Target: putative U-box domain-containing protein 46 from Arabidopsis thaliana, U-box domain.

Target sequence: EVPKEFICTLSNTIMIEPVIIASGQTYEKRYITEWLKHERTCPKTKQVLSHRLWIPNHLISDLITQWCLVNKYD

Starting design, a nanobody: EVQLVESGGGVVQPGGSLRLSCVASRITVSSNVMAWYRQTPGNQRDWLATIYLGGPTLYADSVKGRFTVSRDNAKNTVYLQMNSLRPEDTALYYCRDLDLDYWGQGTLVTVSS

Computed backbone of the complex, before any changes:
Amino acid sequence: EVPKEFICTLSNTIMIEPVIIASGQTYEKRYITEWLKHERTCPKTKQVLSHRLWIPNHLISDLITQWCLVNKYD
Amino acid sequence: EVQLVESGGGVVQPGGSLRLSCVASRITVSSNVMAWYRQTPGNQRDWLATIYLGGPTLYADSVKGRFTVSRDNAKNTVYLQMNSLRPEDTALYYCRDLDLDYWGQGTLVTVSS
Repeated sequence: EVPKEFICTLSNTIMIEPVIIASGQTYEKRYITEWLKHERTCPKTKQVLSHRLWIPNHLISDLITQWCLVNKYD
Repeated sequence: EVQLVESGGGVVQPGGSLRLSCVASRITVSSNVMAWYRQTPGNQRDWLATIYLGGPTLYADSVKGRFTVSRDNAKNTVYLQMNSLRPEDTALYYCRDLDLDYWGQGTLVTVSS
């Protein structure tokens, strides 16, 4: 079973490029960047964001990679 | 090859409703992020609504509360339900597949008395 933390709520799929936004929530990069073109809120928390910037979530990315290797998940 | 075909446009009086359809072909196993835009002569295409794979929807302020985007994956179709139409909603309406960056040819909506 895929941990919920590895799934982007915008896509309902395991994240390939997880990024953190100003609300502290993590999303798939390409979906959240499209969201932020049109809206300054966090999709989950509805918080109005102080900026539209994102940074890579290396922790989640590493955890996803390890989980997929151990579980032979493609 | 992927094709997007919009339909459901027409002439309607102010306050009326229309439902637009966007039928996709050759998108067989993946759900994509889909969006609706509209364009008036001499202007750029304006974004109206987006529907994400997980279900979240997002709307431009100008249509929020009046337009609803939805998806029927079994029919490979995205809908735009337009209520309380105004003359300023007159435009060519396009659906767009944001993952593949494909556009349909558009369907014309005219709101006039």

All structures and binding outcomes reported here were computed by a model; none was measured. Residues are numbered sequentially along each chain shown, not by an antibody numbering scheme.

## Trial 1: V33E/P56S

V33E/P56S ranked worse than the baseline, which was still the starting design. The first substitution put a negatively charged side chain in place of a nonpolar one in the binder's CDR1; the second replaced a proline in CDR2 with a small polar serine. The model could not place either the baseline or the variant reliably on the target, so no contacts are available to account for the drop. One possible factor is the nonpolar surface given up at both positions. The starting design remained the baseline.

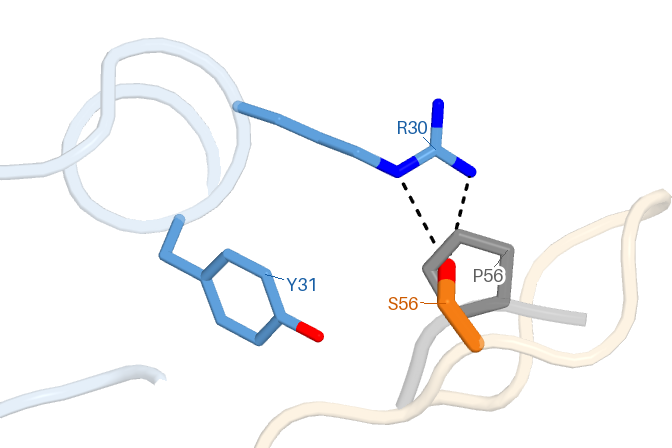
Close-up of P56S, with the old side chain in gray, the new one in orange and target residues Arg30 and Tyr31 in blue; the old binder is laid onto the new pose. Only one of the repeated predictions is pictured each time, with dashes for its possible hydrogen bonds; only those that persist from model to model count as bonds in the text.

## Trial 2: L98R/D99Y

By the model, L98R/D99Y was less likely to bind than the baseline. Both substitutions fell in the binder's CDR3, where a nonpolar leucine became a positively charged arginine and the neighboring aspartate became a large aromatic tyrosine. Again neither design had a dependable predicted placement, and the contacts cannot explain the result. The pair did reverse the local character of the loop, removing a negative charge and adding a positive one, which may have mattered. The baseline was unchanged.

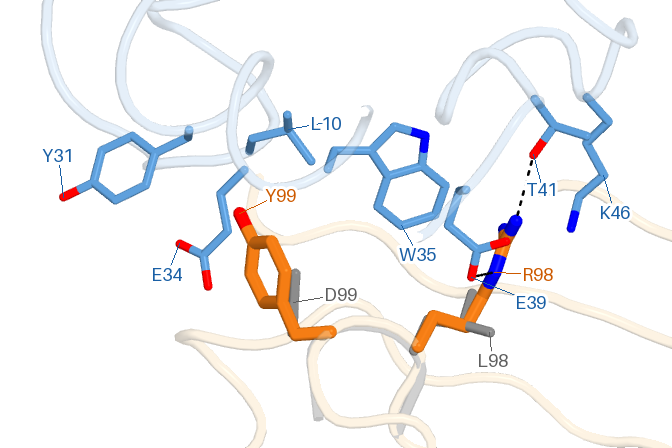
Close-up of L98R and D99Y, with the old binder laid onto the new pose and target residues Tyr31, Glu34, Trp35 and Glu39 among those drawn.

## Trial 3: G54D/L58Q/D99I

G54D/L58Q/D99I was inferior to the baseline by the score. In the binder's CDR2, Gly54 gained a charged side chain and Leu58 was exchanged for a polar glutamine; in CDR3, Asp99 became a nonpolar isoleucine. With no reliable pose before or after, the three effects cannot be separated or tied to particular target residues. The variant traded charge and greasiness between the two loops, and that redistribution may have been unfavorable. The starting design was kept.

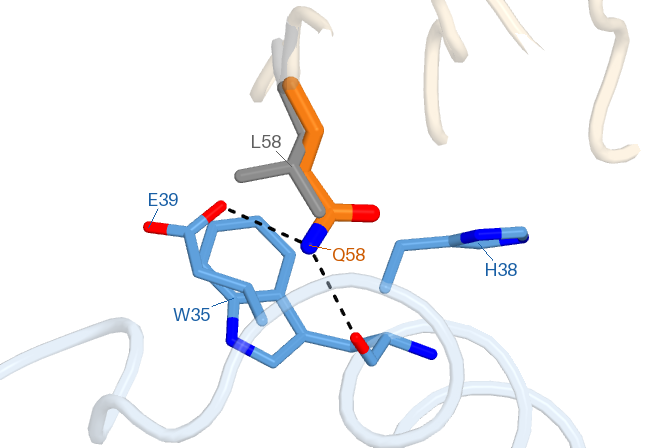
Close-up of L58Q, with target residues Trp35, His38 and Glu39 drawn.

## Trial 4: V33I/L98P

V33I/L98P ranked far better than the baseline and replaced it. This was also the first design with a confident predicted placement. In the binder's CDR1, Ile33 lay against target residues Tyr31 and Glu34, both on a helix; in CDR3, Pro98 rested against the same Glu34. Isoleucine is slightly larger than valine and equally nonpolar, so it may have filled the space beside Tyr31 more fully. The two substitutions were made together, and their shares of the large predicted gain cannot be told apart.

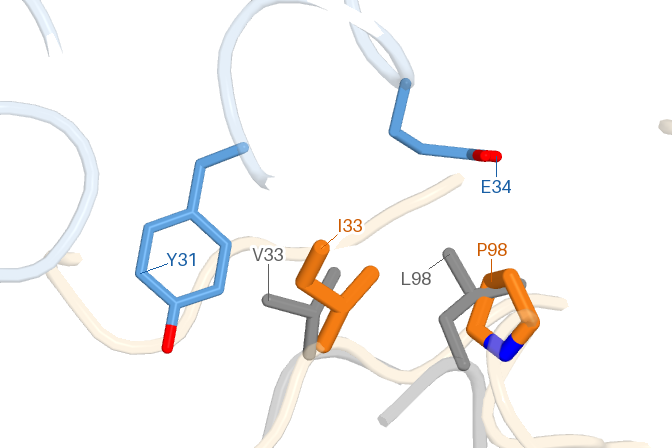
Close-up of V33I and L98P, with target residues Tyr31 and Glu34 drawn.

## Trial 5: L53Y/G54N

The predicted effect of L53Y/G54N was strongly negative. Both residues sit in the binder's CDR2. In the baseline, Leu53 packed against target Ser11 and Tyr31, while Gly54 used its backbone to hydrogen bond with the backbone of target Leu10 and also with target Asn12. The variant had no dependable pose, so all of these contacts were lost from view. Both new side chains are bulkier than the old ones, and crowding against the target loop is a plausible cause. The baseline stayed as V33I/L98P.

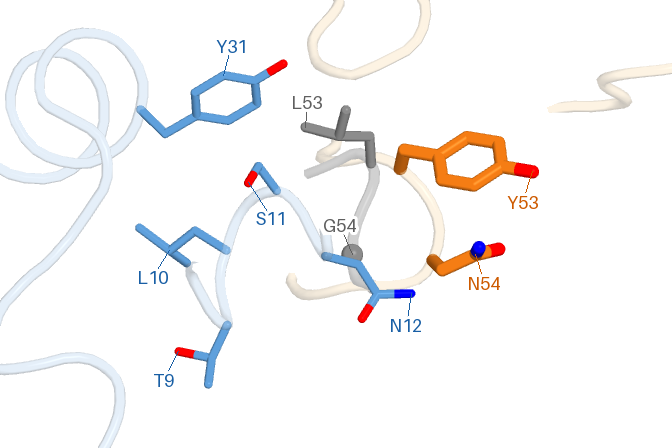
Close-up of L53Y and G54N, with target residues Leu10, Ser11, Asn12 and Tyr31 among those drawn.

## Trial 6: P56H/L58F/P98R

P56H/L58F/P98R was expected to be a much weaker binder than the baseline. Before the change, the binder's Pro56 in CDR2 packed on target Leu10, Leu58 in the same loop packed on target Trp35 and Glu39, and Pro98 in CDR3 packed on target Glu34. None of these contacts could be confirmed afterward, because the model no longer settled on a placement. Histidine is more polar than proline and may suit Leu10 less well. Arginine might have been expected to attract Glu34, so charge alone does not account for the loss. The baseline was retained.

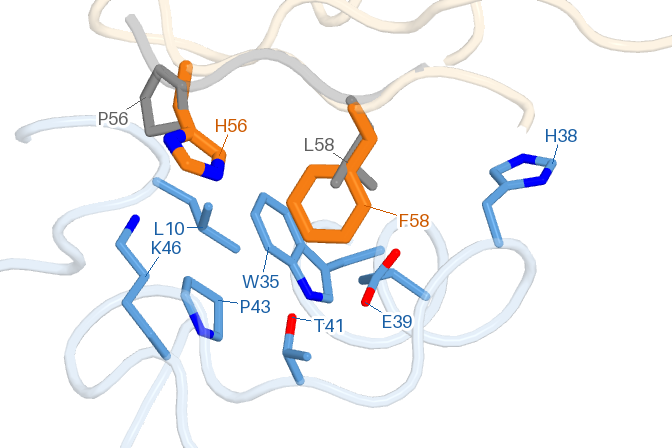
Close-up of P56H and L58F, with the variant laid onto the baseline pose and target residues Leu10, Trp35, His38 and Glu39 among those drawn.

## Trial 7: I33L/Y52P

I33L/Y52P ranked far worse than the baseline. The binder's Ile33, in CDR1, had packed on target Tyr31 and Glu34. Tyr52, in CDR2, had done more: it packed on target Leu10, Tyr31 and Trp35, and its side chain hydrogen bonded to the backbone of Trp35. The variant lost its confident pose. Proline has neither an aromatic ring nor a hydroxyl group, so it could not have replaced what Tyr52 supplied. Leucine is as nonpolar as isoleucine but differently shaped, and its own effect remains unknown. The baseline did not change.

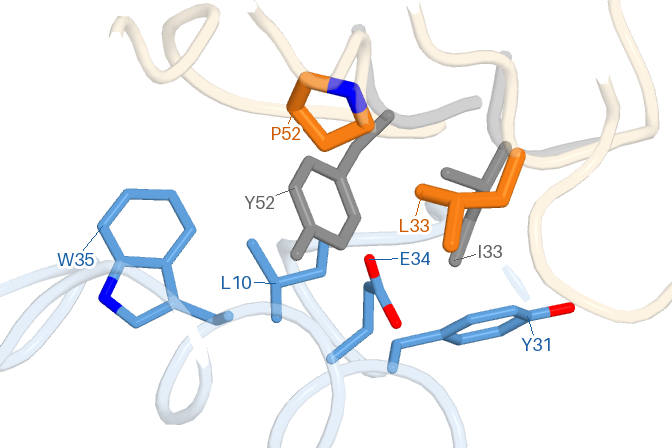
Close-up of I33L and Y52P, with the variant laid onto the baseline pose and target residues Leu10, Tyr31, Glu34 and Trp35 drawn.

## Trial 8: I33V/L58A/P98R

I33V/L58A/P98R was far less likely to bind, by the model. It returned position 33 in the binder's CDR1 to the starting valine, cut Leu58 in CDR2 back to alanine, and placed arginine at position 98 in CDR3. The baseline side chains had touched target Tyr31 and Glu34 (Ile33), Trp35 and Glu39 (Leu58), and Glu34 (Pro98); the variant had no reliable pose. Valine offers less nonpolar surface than isoleucine, which may have weakened the contact with Tyr31. With three changes at once, none can be singled out. The baseline was kept.

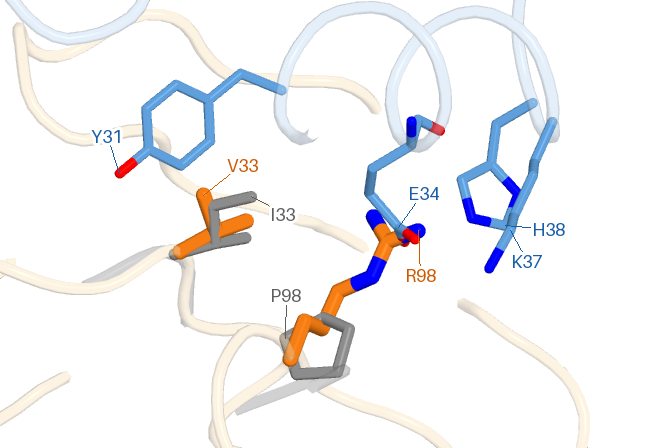
Close-up of I33V and P98R, with the variant laid onto the baseline pose and target residues Tyr31, Glu34, Lys37 and His38 drawn.

## Trial 9: L53I/G55L/T57L

Against the baseline, L53I/G55L/T57L was greatly inferior by the score. All three substitutions lay in the binder's CDR2. Leu53 had packed on target Ser11 and Tyr31, Gly55 had made only slight contact with target Leu10, and Thr57 had no lasting contact with the target. No trustworthy placement was found for the variant. Replacing Gly55 with leucine added a large side chain close to the target loop, and that bulk may have been hard to accommodate. The baseline carried forward unchanged.

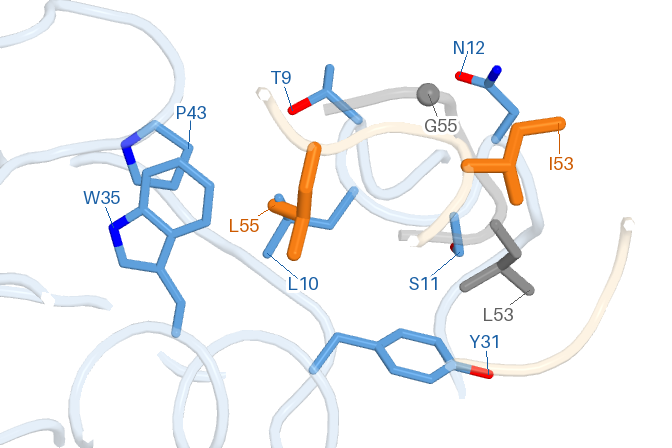
Close-up of L53I and G55L, with the variant laid onto the baseline pose and target residues Leu10, Ser11, Tyr31 and Trp35 among those drawn.

## Trial 10: L53I/P56K/T57V

L53I/P56K/T57V ranked far worse than the baseline, although this time the predicted pose was confident. In the binder's CDR2, Ile53 still packed on target Ser11 and Tyr31 and gained a backbone-to-backbone hydrogen bond with Leu10. Lys56 left Leu10, packed on target Trp35 and hydrogen bonded through its side chain to the backbone of Pro43. Val57, like Thr57, made no steady contact. Binder Thr50 gained a hydrogen bond to target Glu34, while Gly54 lost its backbone bond to Asn12. Lys56 also sat near target Lys46, and repulsion between the two positive charges may have contributed. The baseline was not replaced.

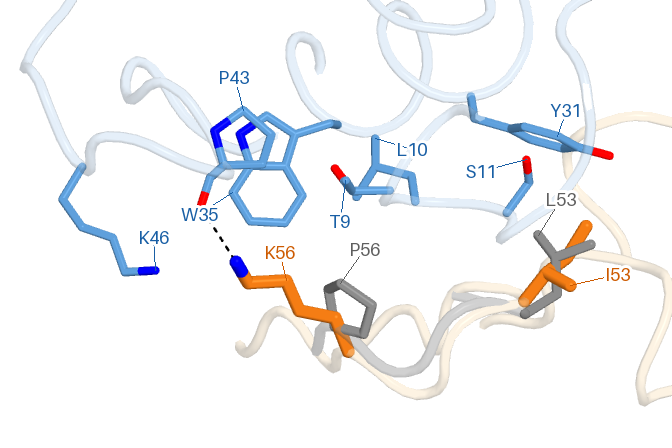
Close-up of L53I and P56K, with target residues Leu10, Trp35, Pro43 and Lys46 among those drawn.

## Trial 11: L58I/P98R/D99T

L58I/P98R/D99T was predicted to be a much weaker binder than the baseline. Leu58 in the binder's CDR2 had packed on target Trp35 and Glu39. In CDR3, Pro98 had packed on target Glu34, and Asp99 had formed a salt bridge with target Arg30. The variant had no confident placement. Threonine carries no charge, so it could not have kept the salt bridge, a likely part of the loss. The other two substitutions may also have contributed, and the baseline stood.

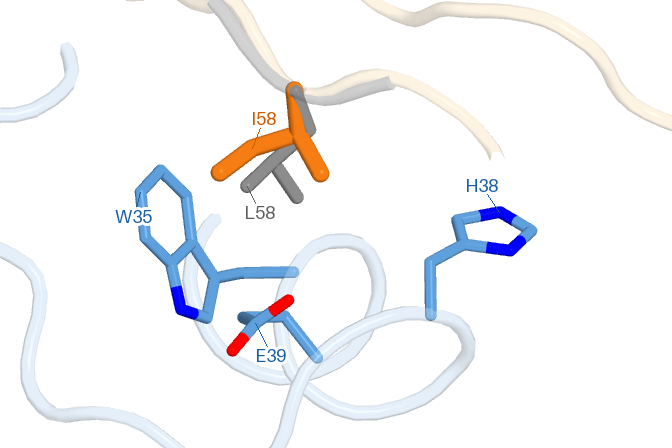
Close-up of L58I, with the variant laid onto the baseline pose and target residues Trp35, His38 and Glu39 drawn.

## Trial 12: S31K/L53S/L58G

S31K/L53S/L58G ranked far better than the baseline and took its place. In the binder's CDR1, Lys31 made only a glancing contact with target Tyr31, where Ser31 had made none that lasted. In CDR2, Ser53 kept packing on Tyr31 and added side-chain hydrogen bonds to Tyr31 and to the backbone of target Ser11. Gly58 gave up the packing on Trp35 and kept only a slight touch on Glu39. Binder Tyr52 gained packing on Glu34, while Gly54 lost its backbone bond to Asn12. Serine's hydroxyl can hydrogen bond where leucine cannot, which may explain part of the gain; the trial does not isolate it.

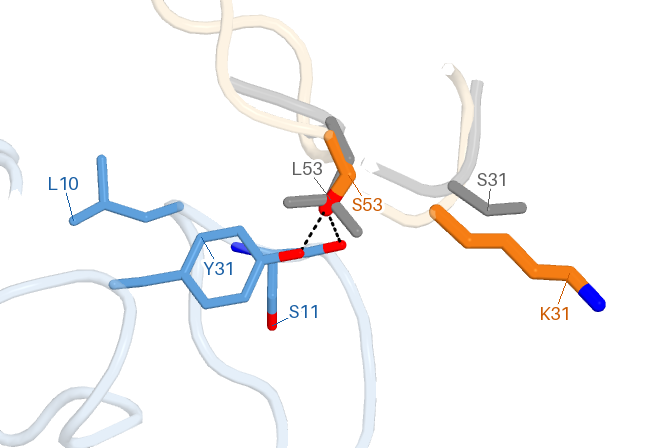
Close-up of S31K and L53S, with target residues Leu10, Ser11 and Tyr31 drawn.

## Trial 13: Y52L/T57D/Y59D

For Y52L/T57D/Y59D the predicted effect was strongly negative. All three positions are in the binder's CDR2. Tyr52 had packed on target Leu10, Tyr31, Glu34 and Trp35 and hydrogen bonded through its side chain to the Trp35 backbone; Thr57 and Tyr59 had only grazed Trp35 and Glu39, respectively. The model gave the variant no reliable pose. Leucine is nonpolar but lacks tyrosine's ring and hydroxyl, so losing Tyr52 probably hurt, though the two added negative charges may have done so too. The baseline from the previous trial was kept.

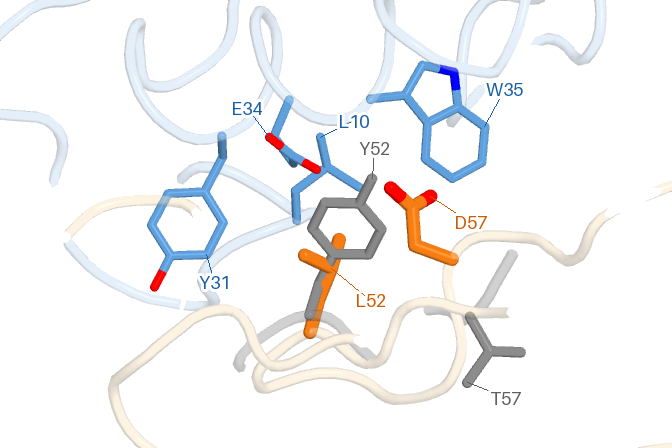
Close-up of Y52L and T57D, with the variant laid onto the baseline pose and target residues Leu10, Tyr31, Glu34 and Trp35 drawn.

## Trial 14: N32D/Y52F

N32D/Y52F ranked worse than the baseline, with its predicted pose still confident. In the binder's CDR1, Asp32 formed a salt bridge with target Arg30, where Asn32 had only brushed Arg30 and Tyr31. In CDR2, Phe52 preserved the packing on target Leu10, Tyr31, Glu34 and Trp35 but lost the hydrogen bond to the Trp35 backbone, since phenylalanine has no hydroxyl. Binder Ser53 also stopped packing on Tyr31. The added salt bridge evidently did not make up for these losses in the model. The baseline was unchanged.

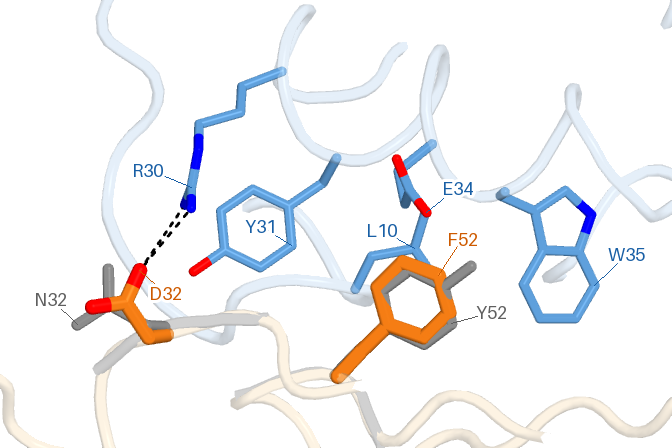
Close-up of N32D and Y52F, with target residues Leu10, Arg30, Tyr31, Glu34 and Trp35 drawn.

## Trial 15: Y52D/G54T/Y59V

Y52D/G54T/Y59V was expected to bind far more weakly than the baseline. In the binder's CDR2, it removed Tyr52 with its broad packing and its bond to the Trp35 backbone, Gly54 with its backbone-to-backbone hydrogen bond to target Leu10, and Tyr59 with its light touch on target Glu39. No dependable pose remained. Aspartate is small and charged, a poor substitute for an aromatic residue among Leu10, Tyr31 and Trp35. The separate effects of G54T and Y59V are unknown, and the baseline was retained.

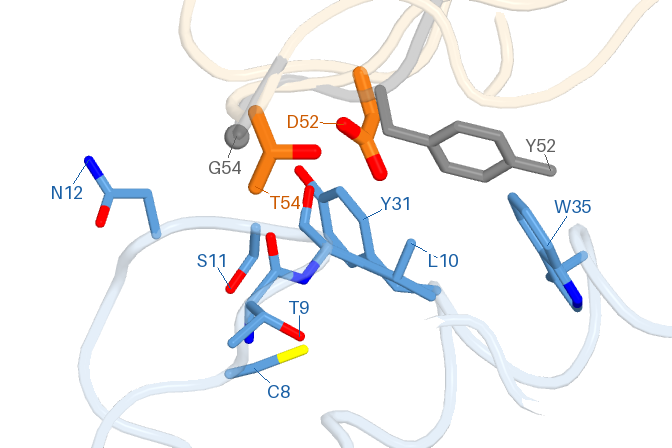
Close-up of Y52D and G54T, with the variant laid onto the baseline pose and target residues Leu10, Asn12, Tyr31 and Trp35 among those drawn.

## Trial 16: I33K/T50K/Y59K

By the model, I33K/T50K/Y59K was far less likely to bind than the baseline. Ile33, in the binder's CDR1, had packed on target Arg30, Tyr31 and Glu34. In CDR2, Thr50 and Tyr59 had made only marginal contact with target Glu34 and Glu39. The variant lost its confident placement. Lysine at position 33 would bring a positive charge toward Arg30 in place of a nonpolar side chain, a plausible source of trouble even with Glu34 nearby. The baseline did not change.

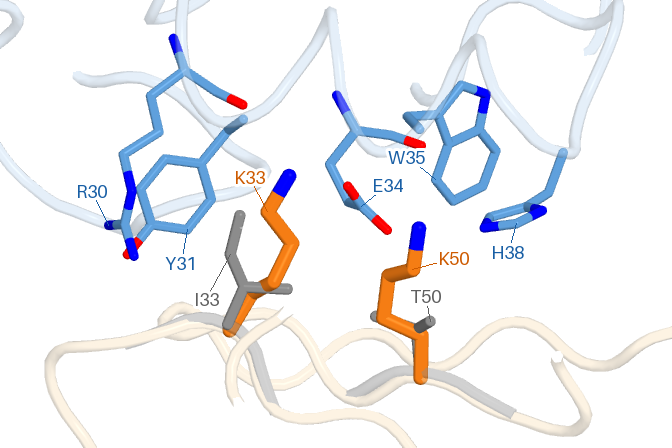
Close-up of I33K and T50K, with the variant laid onto the baseline pose and target residues Arg30, Tyr31, Glu34 and Trp35 among those drawn.

## Trial 17: G54N/P56I

G54N/P56I was far inferior to the baseline by the score, yet its pose was confident and many contacts survived. In the binder's CDR2, Asn54 kept the backbone-to-backbone hydrogen bond with target Leu10, added a side-chain bond to the backbone of Thr9, and packed on both residues. Ile56 moved its packing from Leu10 to target Trp35. Binder Ser53 lost its hydrogen bond to the Ser11 backbone but packed on Ser11 instead. These contacts do not clearly explain so large a predicted loss. The baseline was kept.

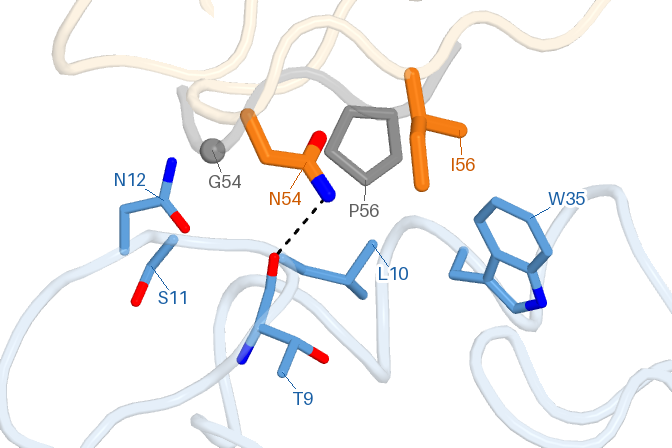
Close-up of G54N and P56I, with target residues Thr9, Leu10, Ser11 and Trp35 among those drawn.

## Trial 18: K31L/I33A/G54K

K31L/I33A/G54K ranked far worse than the baseline, and the binder was predicted to sit differently on the target. In its CDR1, Leu31 lost the faint contact with target Tyr31, and Ala33 packed on Trp35 rather than on Arg30, Tyr31 and Glu34. In CDR2, Lys54 made no lasting contact, so the backbone bond with Leu10 was gone. Alanine offers much less nonpolar surface than isoleucine and may have anchored the original pose less well. The baseline was not replaced.

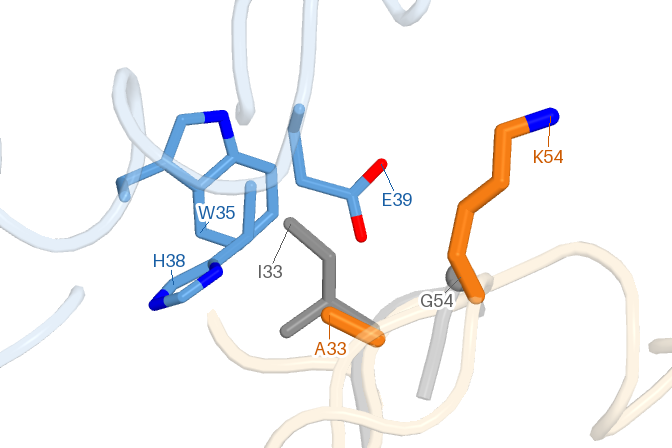
Close-up of I33A and G54K, with the old binder laid onto the new pose and target residues Trp35, His38 and Glu39 drawn.

## Final design

The best design overall was the baseline set in Trial 12, which differs from the start by S31K/V33I/L53S/L58G/L98P. It ranked far better than the starting design, with a confident predicted interface.

Final design: EVQLVESGGGVVQPGGSLRLSCVASRITVSKNIMAWYRQTPGNQRDWLATIYSGGPTGYADSVKGRFTVSRDNAKNTVYLQMNSLRPEDTALYYCRDPDLDYWGQGTLVTVSS

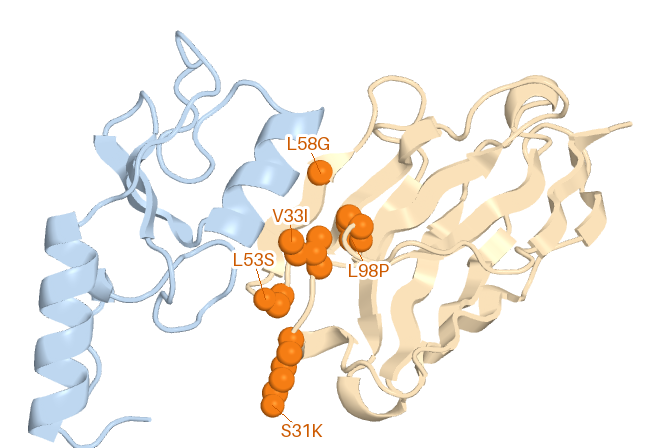
The whole final complex, with the target in pale blue, the binder in pale orange and the side chains that differ from the start shown as orange spheres.

## What this target favors in a binder

The predictions favor a binder that packs against the target helix bearing Arg30, Tyr31, Glu34 and Trp35 while hydrogen bonding to the loop around Leu10 and Ser11. Binder position 52 is central and calls for tyrosine, whose ring packs widely and whose side chain bonds to the Trp35 backbone. Proline, leucine, phenylalanine and aspartate all appeared there in losing variants, always with other changes. Position 33 favors isoleucine; valine, leucine, alanine and charged residues did not improve the ranking in the combinations tried.

Next to the target loop, serine at 53 is favored over leucine for its added hydrogen bonds, and tyrosine or isoleucine there did not help. Position 54 is best left as glycine: every side chain tried there ranked worse, even asparagine that kept the Leu10 backbone bond. Proline at 56 packs on Leu10, and no replacement did better. Glycine at 58 came in with a large gain, so packing there seems dispensable, although its own effect was not isolated.

In CDR3, negative charge suits Arg30: Asp97 and Asp99 both form salt bridges with it, and replacing Asp99 never helped. Proline at 98 rests on Glu34, and arginine there appeared only in losing variants. The choices to avoid are bulk at glycine 54, loss of the tyrosine at 52, and positive charge at 33 or at 56, where Lys46 is close. Since nearly every lesson comes from combined substitutions, each is best treated as a predicted preference to be tested singly.